Designing a minibinder against CheW

A histidine in a loop marks one side of this site on CheW, a bacterial chemotaxis coupling protein, here from Acetobacteraceae. The rest is mostly strand, mixing hydrophobic side chains with arginines and glutamates. The structures and outcomes that follow are computed, so they are plausible but untested by experiment.

The target: MLFLLFHIGDDPYVLEAGCITEVLPLVRIKARPGPSGRIGVINHHGTPVPVIDLSELILGRPSRTQLSTRIALIRNEVAGGQPQWLGLVLEQATEALRLDPGRFASPGFTDGAASYLGPVLADQRGLIQWIHPAKLFSCAAGLAAMPEPVGSA

The starting binder, a helical protein of 91 residues: DIEEEIELARIEFLMFLSDIQGLPDEEKRDYILELGFTEEEAEIVIEITASYLSEDYDGPSRDRIFSRLEELIRNGEVSAEVFRRVRRRIR

Backbone model:
């Protein structure tokens, strides 16, 4: 199966390349009032597209502004309804890999901590974790619907 | 397998479009021609990269370029590795 490799911090992650319809440079993302900056918006060809920064979601810090940081636009083609679009800000998103999905294994009892975090594969690059694109659509919908519980930080 | 090669070439091309976004049109054209596109097709690809941040969307022209990409791979005129090699030379 073909995957896009990216990083969150120093750790390698992959997602299915087949769901990616566009790869953009890191453009300006309009912050949305509501979710505390976890949902952004970009204008893509006249259509507003919600955007999640995966480094912000997982590490609590925004992705670095480097040439290797990109926005992958993913589409939910298996929903059976109207297509949904989501932008992902991905650090070090410069390489596509072929990996056998059968070599991935559950990391154990932490599997339920975040539904979009999937199984892992031991590789020369480290412990690669598979992120499930379908779960990211659910995650984005949940973040957009939540009341803003912004702490007084 | 040829379908796997097309899949790889597609994602490599998507990343290539992002890589060339900030280059002058003359430099974009040179890289696009190196991939095996014609001069007419290269002008379409340049236009696609110019419209990333605009409200203008030319879906038929984009579909034509991606169909042409698939055709180049099926005919053995270019391989997905050519895209990787070209991308390594872009800053």
């Amino acid at each position: 199966m073909l995957f896009l490799l990216f990083h969150i911090g120093d750790d390698p992650y992959v997602l299915e390349a087949g769901c990616i319809t566009e790869v953009l440079p890191l453009v300006r993302i309009k912050a949305r009032p509501g979710p505390s900056g976890r949902i952004g918006v970009i204008n893509h060809h006249g259509t507003p597209v919600p955007v999640i920064d995966l480094s912000e979601l997982i590490l609590g810090r925004p992705s670095r502004t480097q040439l290797s940081t990109r926005i992958a636009l993913i589409r939910n083609e298996v929903a059976g309804g109207q297509p949904q679009w989501l932008g992902l800000v991905l650090e070090q998103a410069t390489e596509a890999l072929r990996l056998d999905p059968g070599r991935f294994a559950s990391p154990g009892f932490t599997d339920g901590a975040a539904s979009y975090l999937g199984p892992v594969l031991a590789d020369q690059r480290g412990l690669i974790q598979w992120i499930h694109p379908a779960k990211l659509f659910s995650c984005a919908a949940g973040l957009a619907a939540m009341p803003e519980p912004v702490g007084s930080a | 397998d040829i379908e796997e090669e097309i899949e790889l070439a597609r994602i490599e091309f998507l990343m290539f479009l992002s890589d060339i976004q900030g280059l002058p049109d003359e430099e974009k054209r040179d890289y696009i021609l190196e991939l095996g596109f014609t001069e007419e097709e290269a002008e379409i690809v340049i236009e696609i990269t110019a419209s990333y941040l605009s409200e203008d969307y030319d879906g038929p022209s984009r579909d034509r370029i991606f169909s042409r990409l698939e055709e180049l791979i099926r005919n053995g005129e270019v391989s997905a590795e050519v895209f990787r090699r070209v991308r390594r030379r872009i800053r």

The binder lays helix 1 across CheW's L2, I20, V23 and R70, while the end of helix 3 and the next loop approach CheW's H45. Each round modifies the best design so far, the parent. All replacements are in the binder, and target residues are marked as CheW's.

We begin with L14V/S18V/S54L. L14 rests on CheW's I20, T21 and V23, S18 on CheW's V23 and L24, and S54 grazes CheW's H45 and G46. The predicted verdict is greatly reduced binding. V14 trades CheW's I20 and T21 for E22, V18 adds CheW's P25 and R70, and L54 finds no partner. The binder's E4 and E7 lose their bonds to CheW's R98, so the branched valines may seat helix 1 differently.

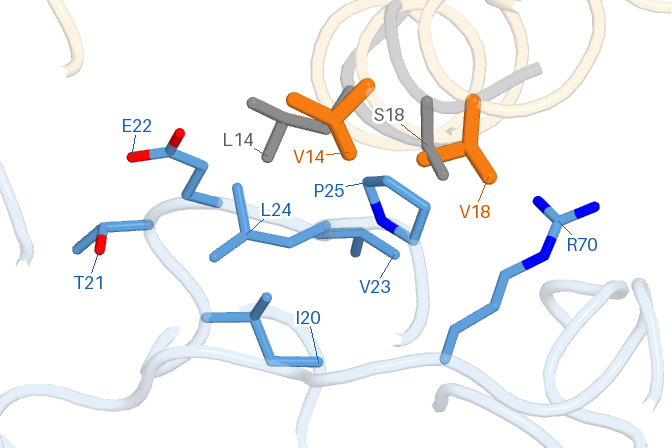
S18V and L14V near CheW's I20, V23 and R70, with old side chains gray, new ones orange and target residues blue. These views use one predicted model apiece and draw its polar contacts as dashes; only those that persist from model to model count as bonds in the text.

In R10Y/Q21M/R87S, R10 starts out hydrogen-bonded to the backbone of CheW's I20, Q21 lies on CheW's P25, and R87 bonds to the backbone of CheW's T94. The predicted binding outlook is strongly negative. M21 adds CheW's L24, but both backbone bonds vanish and the pose shifts. The arginines probably supply reach and donors that their replacements cannot match.

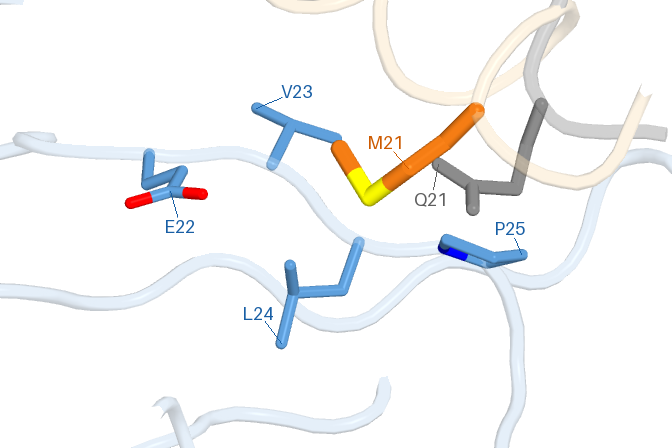
Q21M beside CheW's L24 and P25.

Next is L14I/R62I/R91E. L14 sits as before, R62 bonds to CheW's T21 backbone and pairs with CheW's E22, and R91 brushes CheW's L67. The mutant classes as sharply lower in predicted affinity. I14 moves toward CheW's E22, as valine did, while I62 and E91 make no lasting contact. Stripping an acid of its partner is one plausible cost.

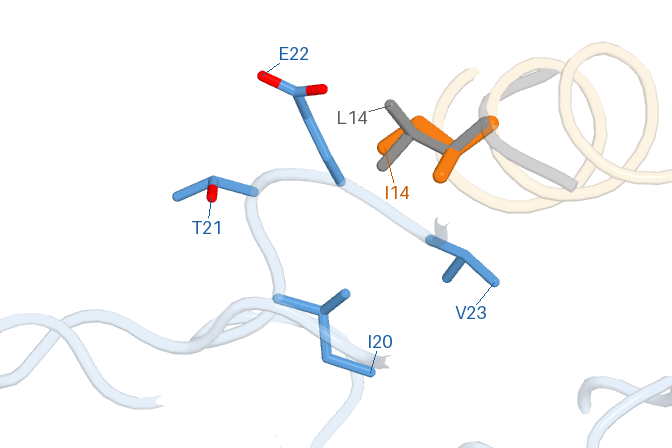
L14I among CheW's I20, T21, E22 and V23.

L8E/M15F/Y57M replaces L8 on CheW's L2, M15 on CheW's L4, V23 and T94, and Y57 on CheW's H45. Modelled binding is worse than the parent's. E8 gains a salt bridge to CheW's R98 and F15 reaches CheW's R70 and A93, but M57 leaves the histidine and the pose shifts. A rigid ring at 15 may be hard to accommodate.

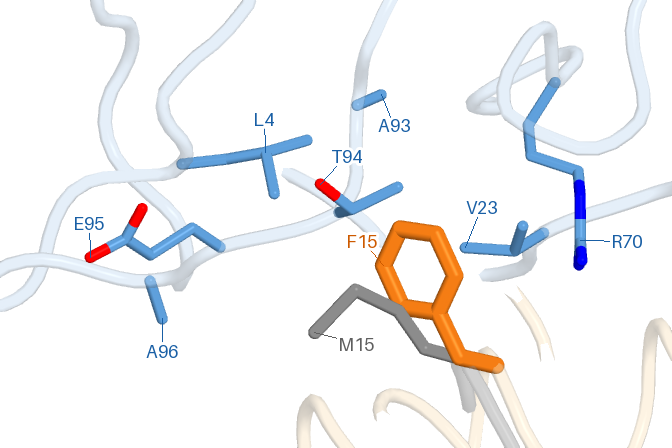
M15F near CheW's L4, V23, R70 and A93.

G59L/R88K changes residues with no steady hold on the target. The predicted verdict is improved binding, and this becomes the parent. K88 forms a salt bridge with CheW's E95. L59 touches nothing steadily, though leucine could stabilize helix 4 better than glycine. Either might be responsible.

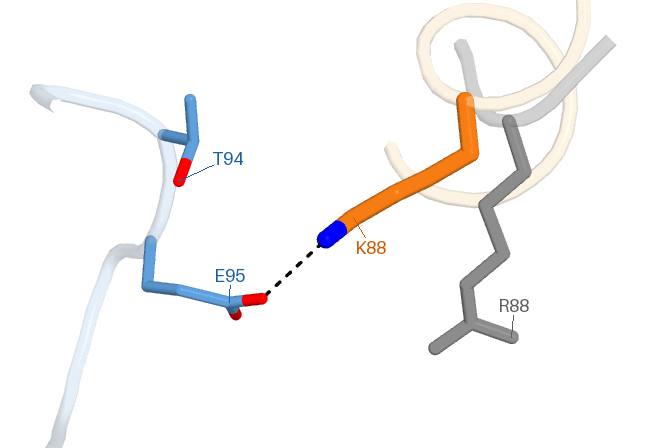
R88K beside CheW's T94 and E95.

With E7F/S54L, the old E7 packs against CheW's L2 and pairs with CheW's R98, while S54 skims CheW's H45. The binding outlook is predicted to be much poorer. F7 spreads over CheW's L2, A17 and G18, but the salt bridge goes, and the binder's R10 and I11 release CheW's I20. Extra hydrophobic contact apparently does not repay these losses.

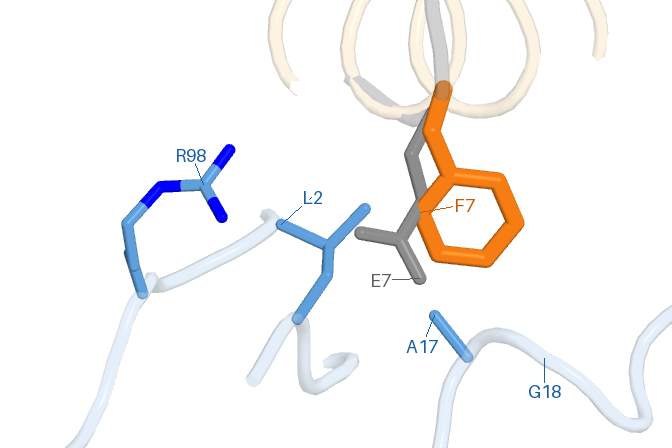
E7F with CheW's L2, A17, G18 and R98.

I11L/Q21Y alters I11, on CheW's A17 and I20, and Q21, on CheW's P25. The prediction classes this mutant as affinity-reducing. L11 leaves CheW's I20 for L2 and A96, and Y21 extends to CheW's L24 and V27. The pose shifts and the binder's R62 loses its bond to CheW's T21, which may outweigh the added packing.

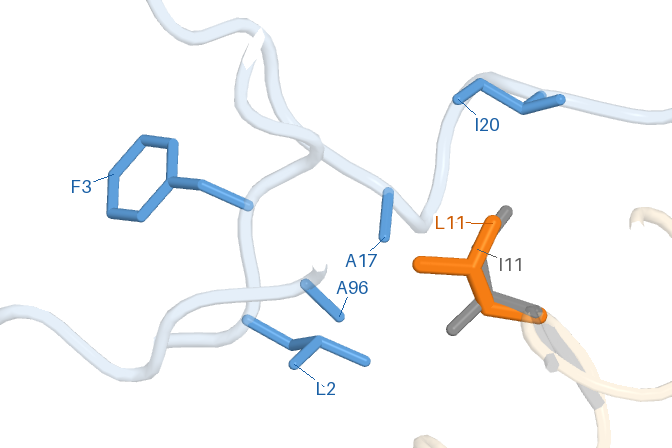
I11L among CheW's L2, A17, I20 and A96.

Q21Y/Y52L takes the same glutamine together with Y52, which lies against CheW's L24. Predicted binding is on par with the parent's, so the parent stays. Each new side chain keeps its predecessor's partner, suggesting that these contacts tolerate different shapes.

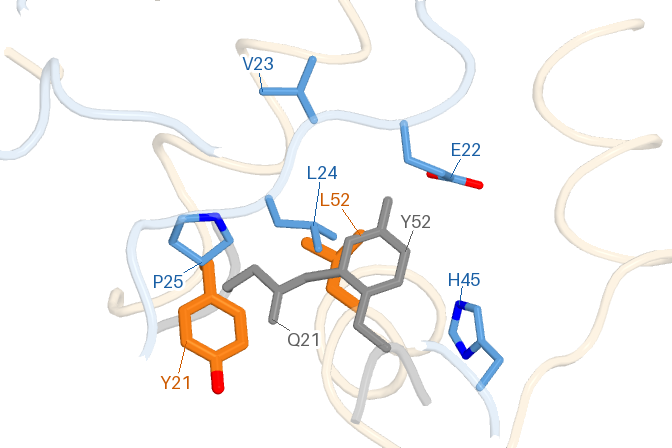
Y52L and Q21Y by CheW's L24 and P25.

In E7D/L8V/Y57W, E7 and L8 initially share CheW's L2, with E7 bridging to CheW's R98, and Y57 bonds to CheW's E22 and covers CheW's H45. The computed verdict is far weaker binding. V8 keeps its contact and W57 adds CheW's L24 and H44, but the bridge and the hydrogen bond disappear. Aspartate has the charge of glutamate but probably too little reach.

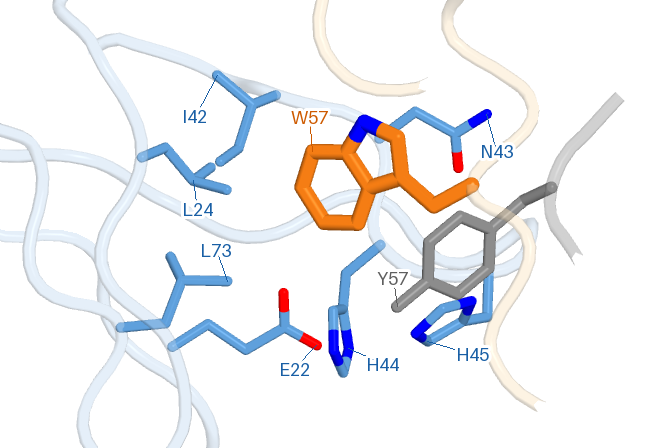
Y57W near CheW's E22, L24, H44 and H45, with the old binder laid onto the new pose.

L8V/Q21I/L53S involves L8 on CheW's L2, Q21 on CheW's P25, and L53, only loosely against CheW's V27 and N43. The modelled binding outlook is heavily negative. V8 and I21 keep their partners and S53 stays peripheral, so local contacts explain little. Elsewhere the binder lets go of CheW's I20 and E95; perhaps these poorer helix formers unsettle the fold.

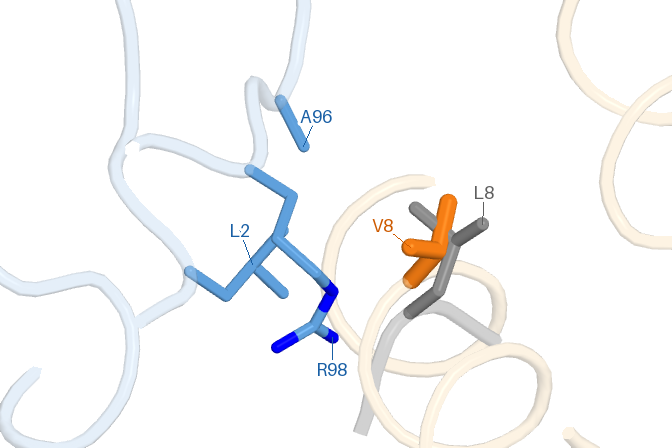
L8V beside CheW's L2, A96 and R98.

Then comes M15W/R91A. M15 now packs on CheW's L4 and R70, and R91 lies on CheW's L67, close to that same arginine. The mutant falls in the strongly affinity-reducing class by prediction. W15 reaches CheW's I20, V23 and A93, even bonding to the A93 backbone, while A91 loses contact. The binder's I11 comes off CheW's I20, which could reflect crowding by the indole.

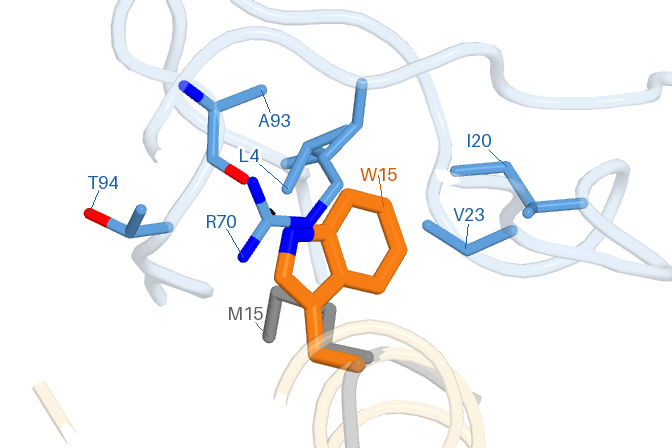
M15W among CheW's L4, I20, V23 and A93.

I11L/L53G/E55G revisits I11 on CheW's A17 and I20, along with L53, grazing CheW's V27 and N43, and E55, grazing CheW's H45 and G46. Predicted binding is better than the parent's, and all three are carried forward. L11 settles on CheW's L2 and A96, and the G55 backbone hydrogen-bonds to CheW's H45, though the binder's K88 bridge lapses. Glycines may let the loop draw closer. Since I11L also appeared in a weaker design, its own contribution is uncertain.

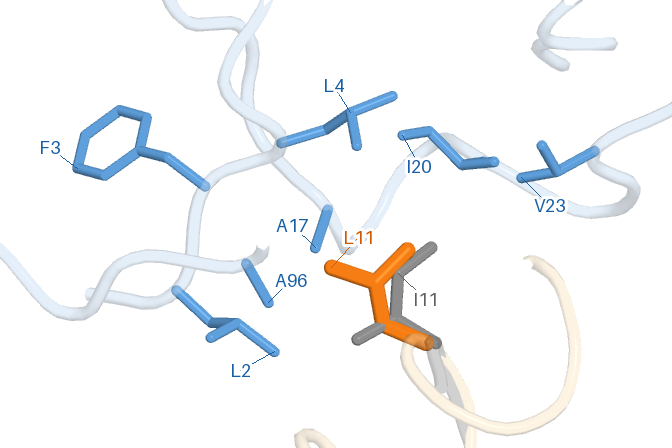
I11L with CheW's L2, A17, I20 and A96.

In E12L/S54T/D56F, E12 only brushes CheW's A96, while the S54 backbone and D56 both bond to CheW's N43. The predicted verdict is essentially unchanged binding, and the parent is kept. L12 remains marginal and both bonds go, but F56 lies across CheW's N43, H45 and G46, possibly compensating with packing.

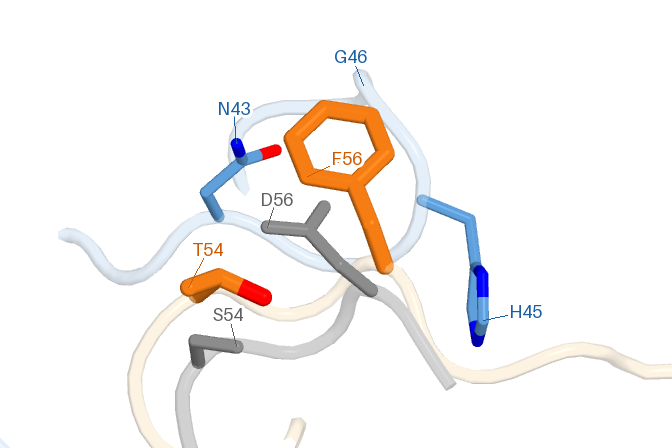
D56F and S54T by CheW's N43, H45 and G46.

M15L/S18V changes M15, now on CheW's V23 and T94 through A96, and S18, which bonds to CheW's V23 backbone and touches CheW's P25 and R70. The computed binding outlook is very unfavorable. The binder adopts a different pose in which neither new residue holds the target. Valine lacks serine's hydroxyl and is bulkier, either of which could matter.

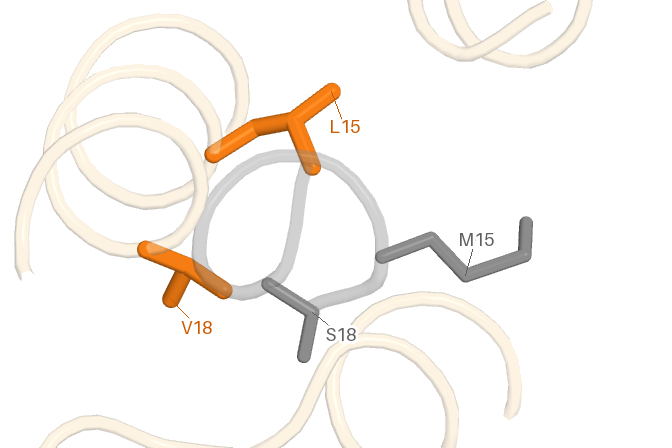
M15L and S18V, with the old binder laid onto the new pose and no target residue near enough to draw.

For E7R/L14H/Y52F, E7 starts paired with CheW's R98, L14 sits on CheW's T21 and V23, and Y52 spans CheW's E22 to P25, bonding to E22 and the V23 backbone. This mutant is classed as much lower in predicted affinity. H14 bonds to CheW's T21 backbone, which the binder's R62 releases, and F52 keeps only CheW's L24 and P25. R7 probably suits CheW's R98 poorly, although the binder's E5 takes over the bridge.

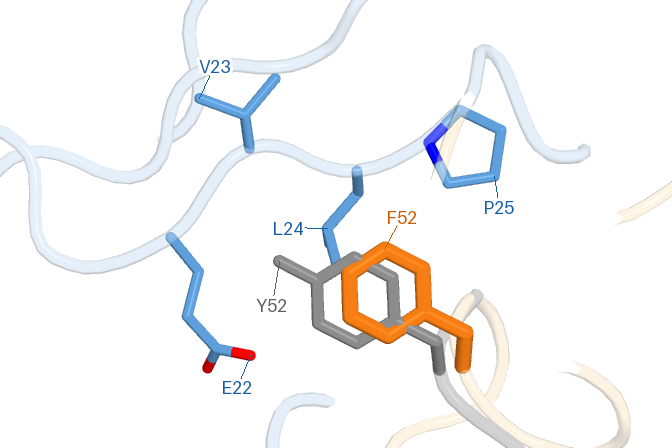
Y52F along CheW's E22, V23, L24 and P25.

D56E/R62L replaces D56, bonded to CheW's N43, and R62, which holds CheW's T21 and E22. Binding is predicted to fall below the parent's. E56 preserves its bond, whereas L62 has neither the salt bridge nor the backbone bond. That points to the arginine's loss, consistent with R62I.

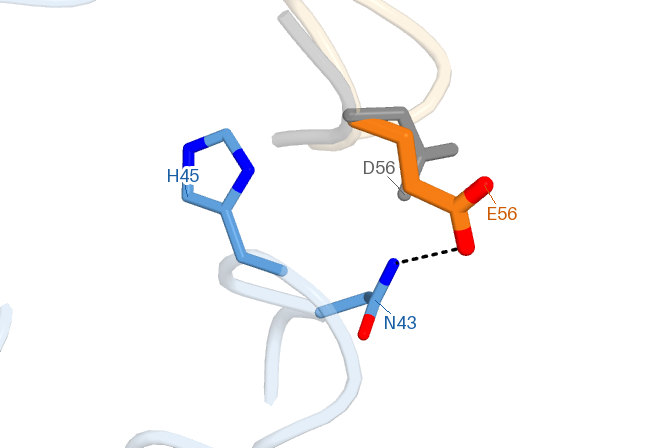
D56E beside CheW's N43 and H45.

L14H/R84L/R91Y changes L14 on CheW's T21 and V23, R84, bonded to CheW's A96 backbone, and R91, near CheW's R70. The modelled verdict is severely reduced binding. H14 again bonds to CheW's T21 and Y91 meets CheW's L67, but L84 loses contact, and helix 1 loosens around CheW's L2 and R98. Histidine may fit leucine's place badly, though the lost arginine bond could also count.

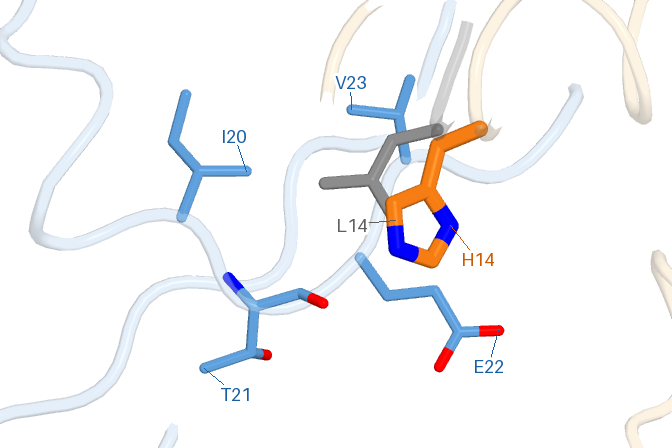
L14H near CheW's T21, E22 and V23.

M15L/Y52L pairs M15, on CheW's V23 and T94 through A96, with Y52 and its bonds to CheW's E22 and V23. The predicted binding outlook is neutral, leaving the parent in place. L15 packs on CheW's L4, V23 and T94, and L52 on CheW's L24 and P25. The tyrosine's hydrogen bonds therefore look dispensable, and S18V becomes the likelier cause of the earlier change of pose.

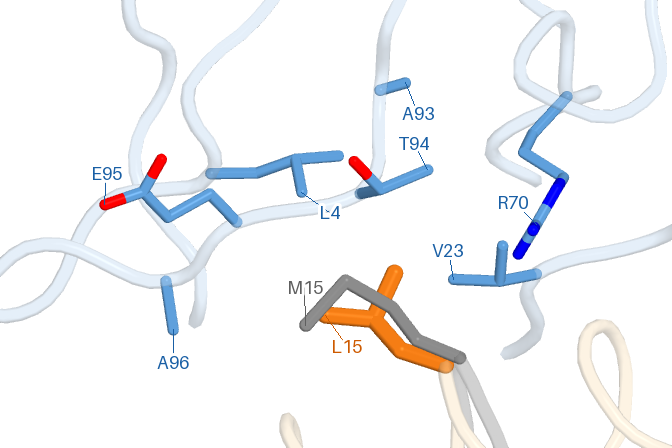
M15L among CheW's L4, V23 and T94.

The best design overall carries I11L/L53G/E55G/G59L/R88K. It is predicted to bind far better than the start, with a confidently modelled interface.

Its sequence: DIEEEIELARLEFLMFLSDIQGLPDEEKRDYILELGFTEEEAEIVIEITASYGSGDYDLPSRDRIFSRLEELIRNGEVSAEVFRRVRKRIR

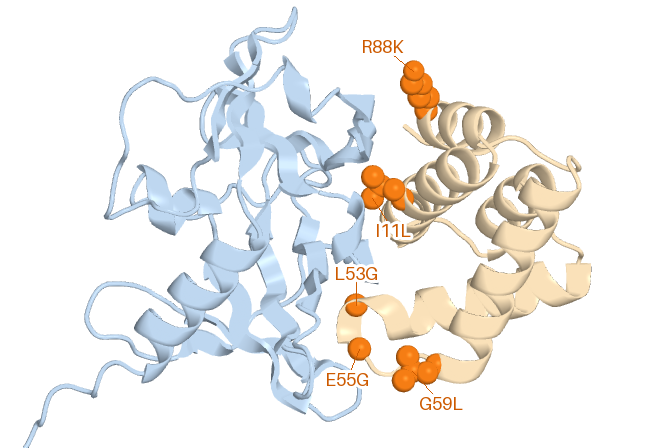
The final complex, with CheW pale blue, the binder pale orange and side chains that differ from the start as orange spheres.

The predictions favor a binder whose helix 1 presents flexible aliphatic side chains to CheW's strands: leucines at 8, 11 and 14 over CheW's L2, A96 and V23, methionine or leucine at 15, and a small serine at 18. Around these they favor glutamate at 7 for CheW's R98, arginine at 62 for CheW's E22, and arginines at 84 and 87 for exposed target backbone. Near CheW's H45 they favor tyrosine at 57 and glycines at 53 and 55, while 52 accepts tyrosine or leucine.

They disfavor valine at 8 or 18, beta-branched residues or histidine at 14, aromatics at 15, leucine at 54, and giving up the salt bridges at 7 and 62. Because the replacements always came in groups, these preferences are inferences, firmest where they recur across rounds.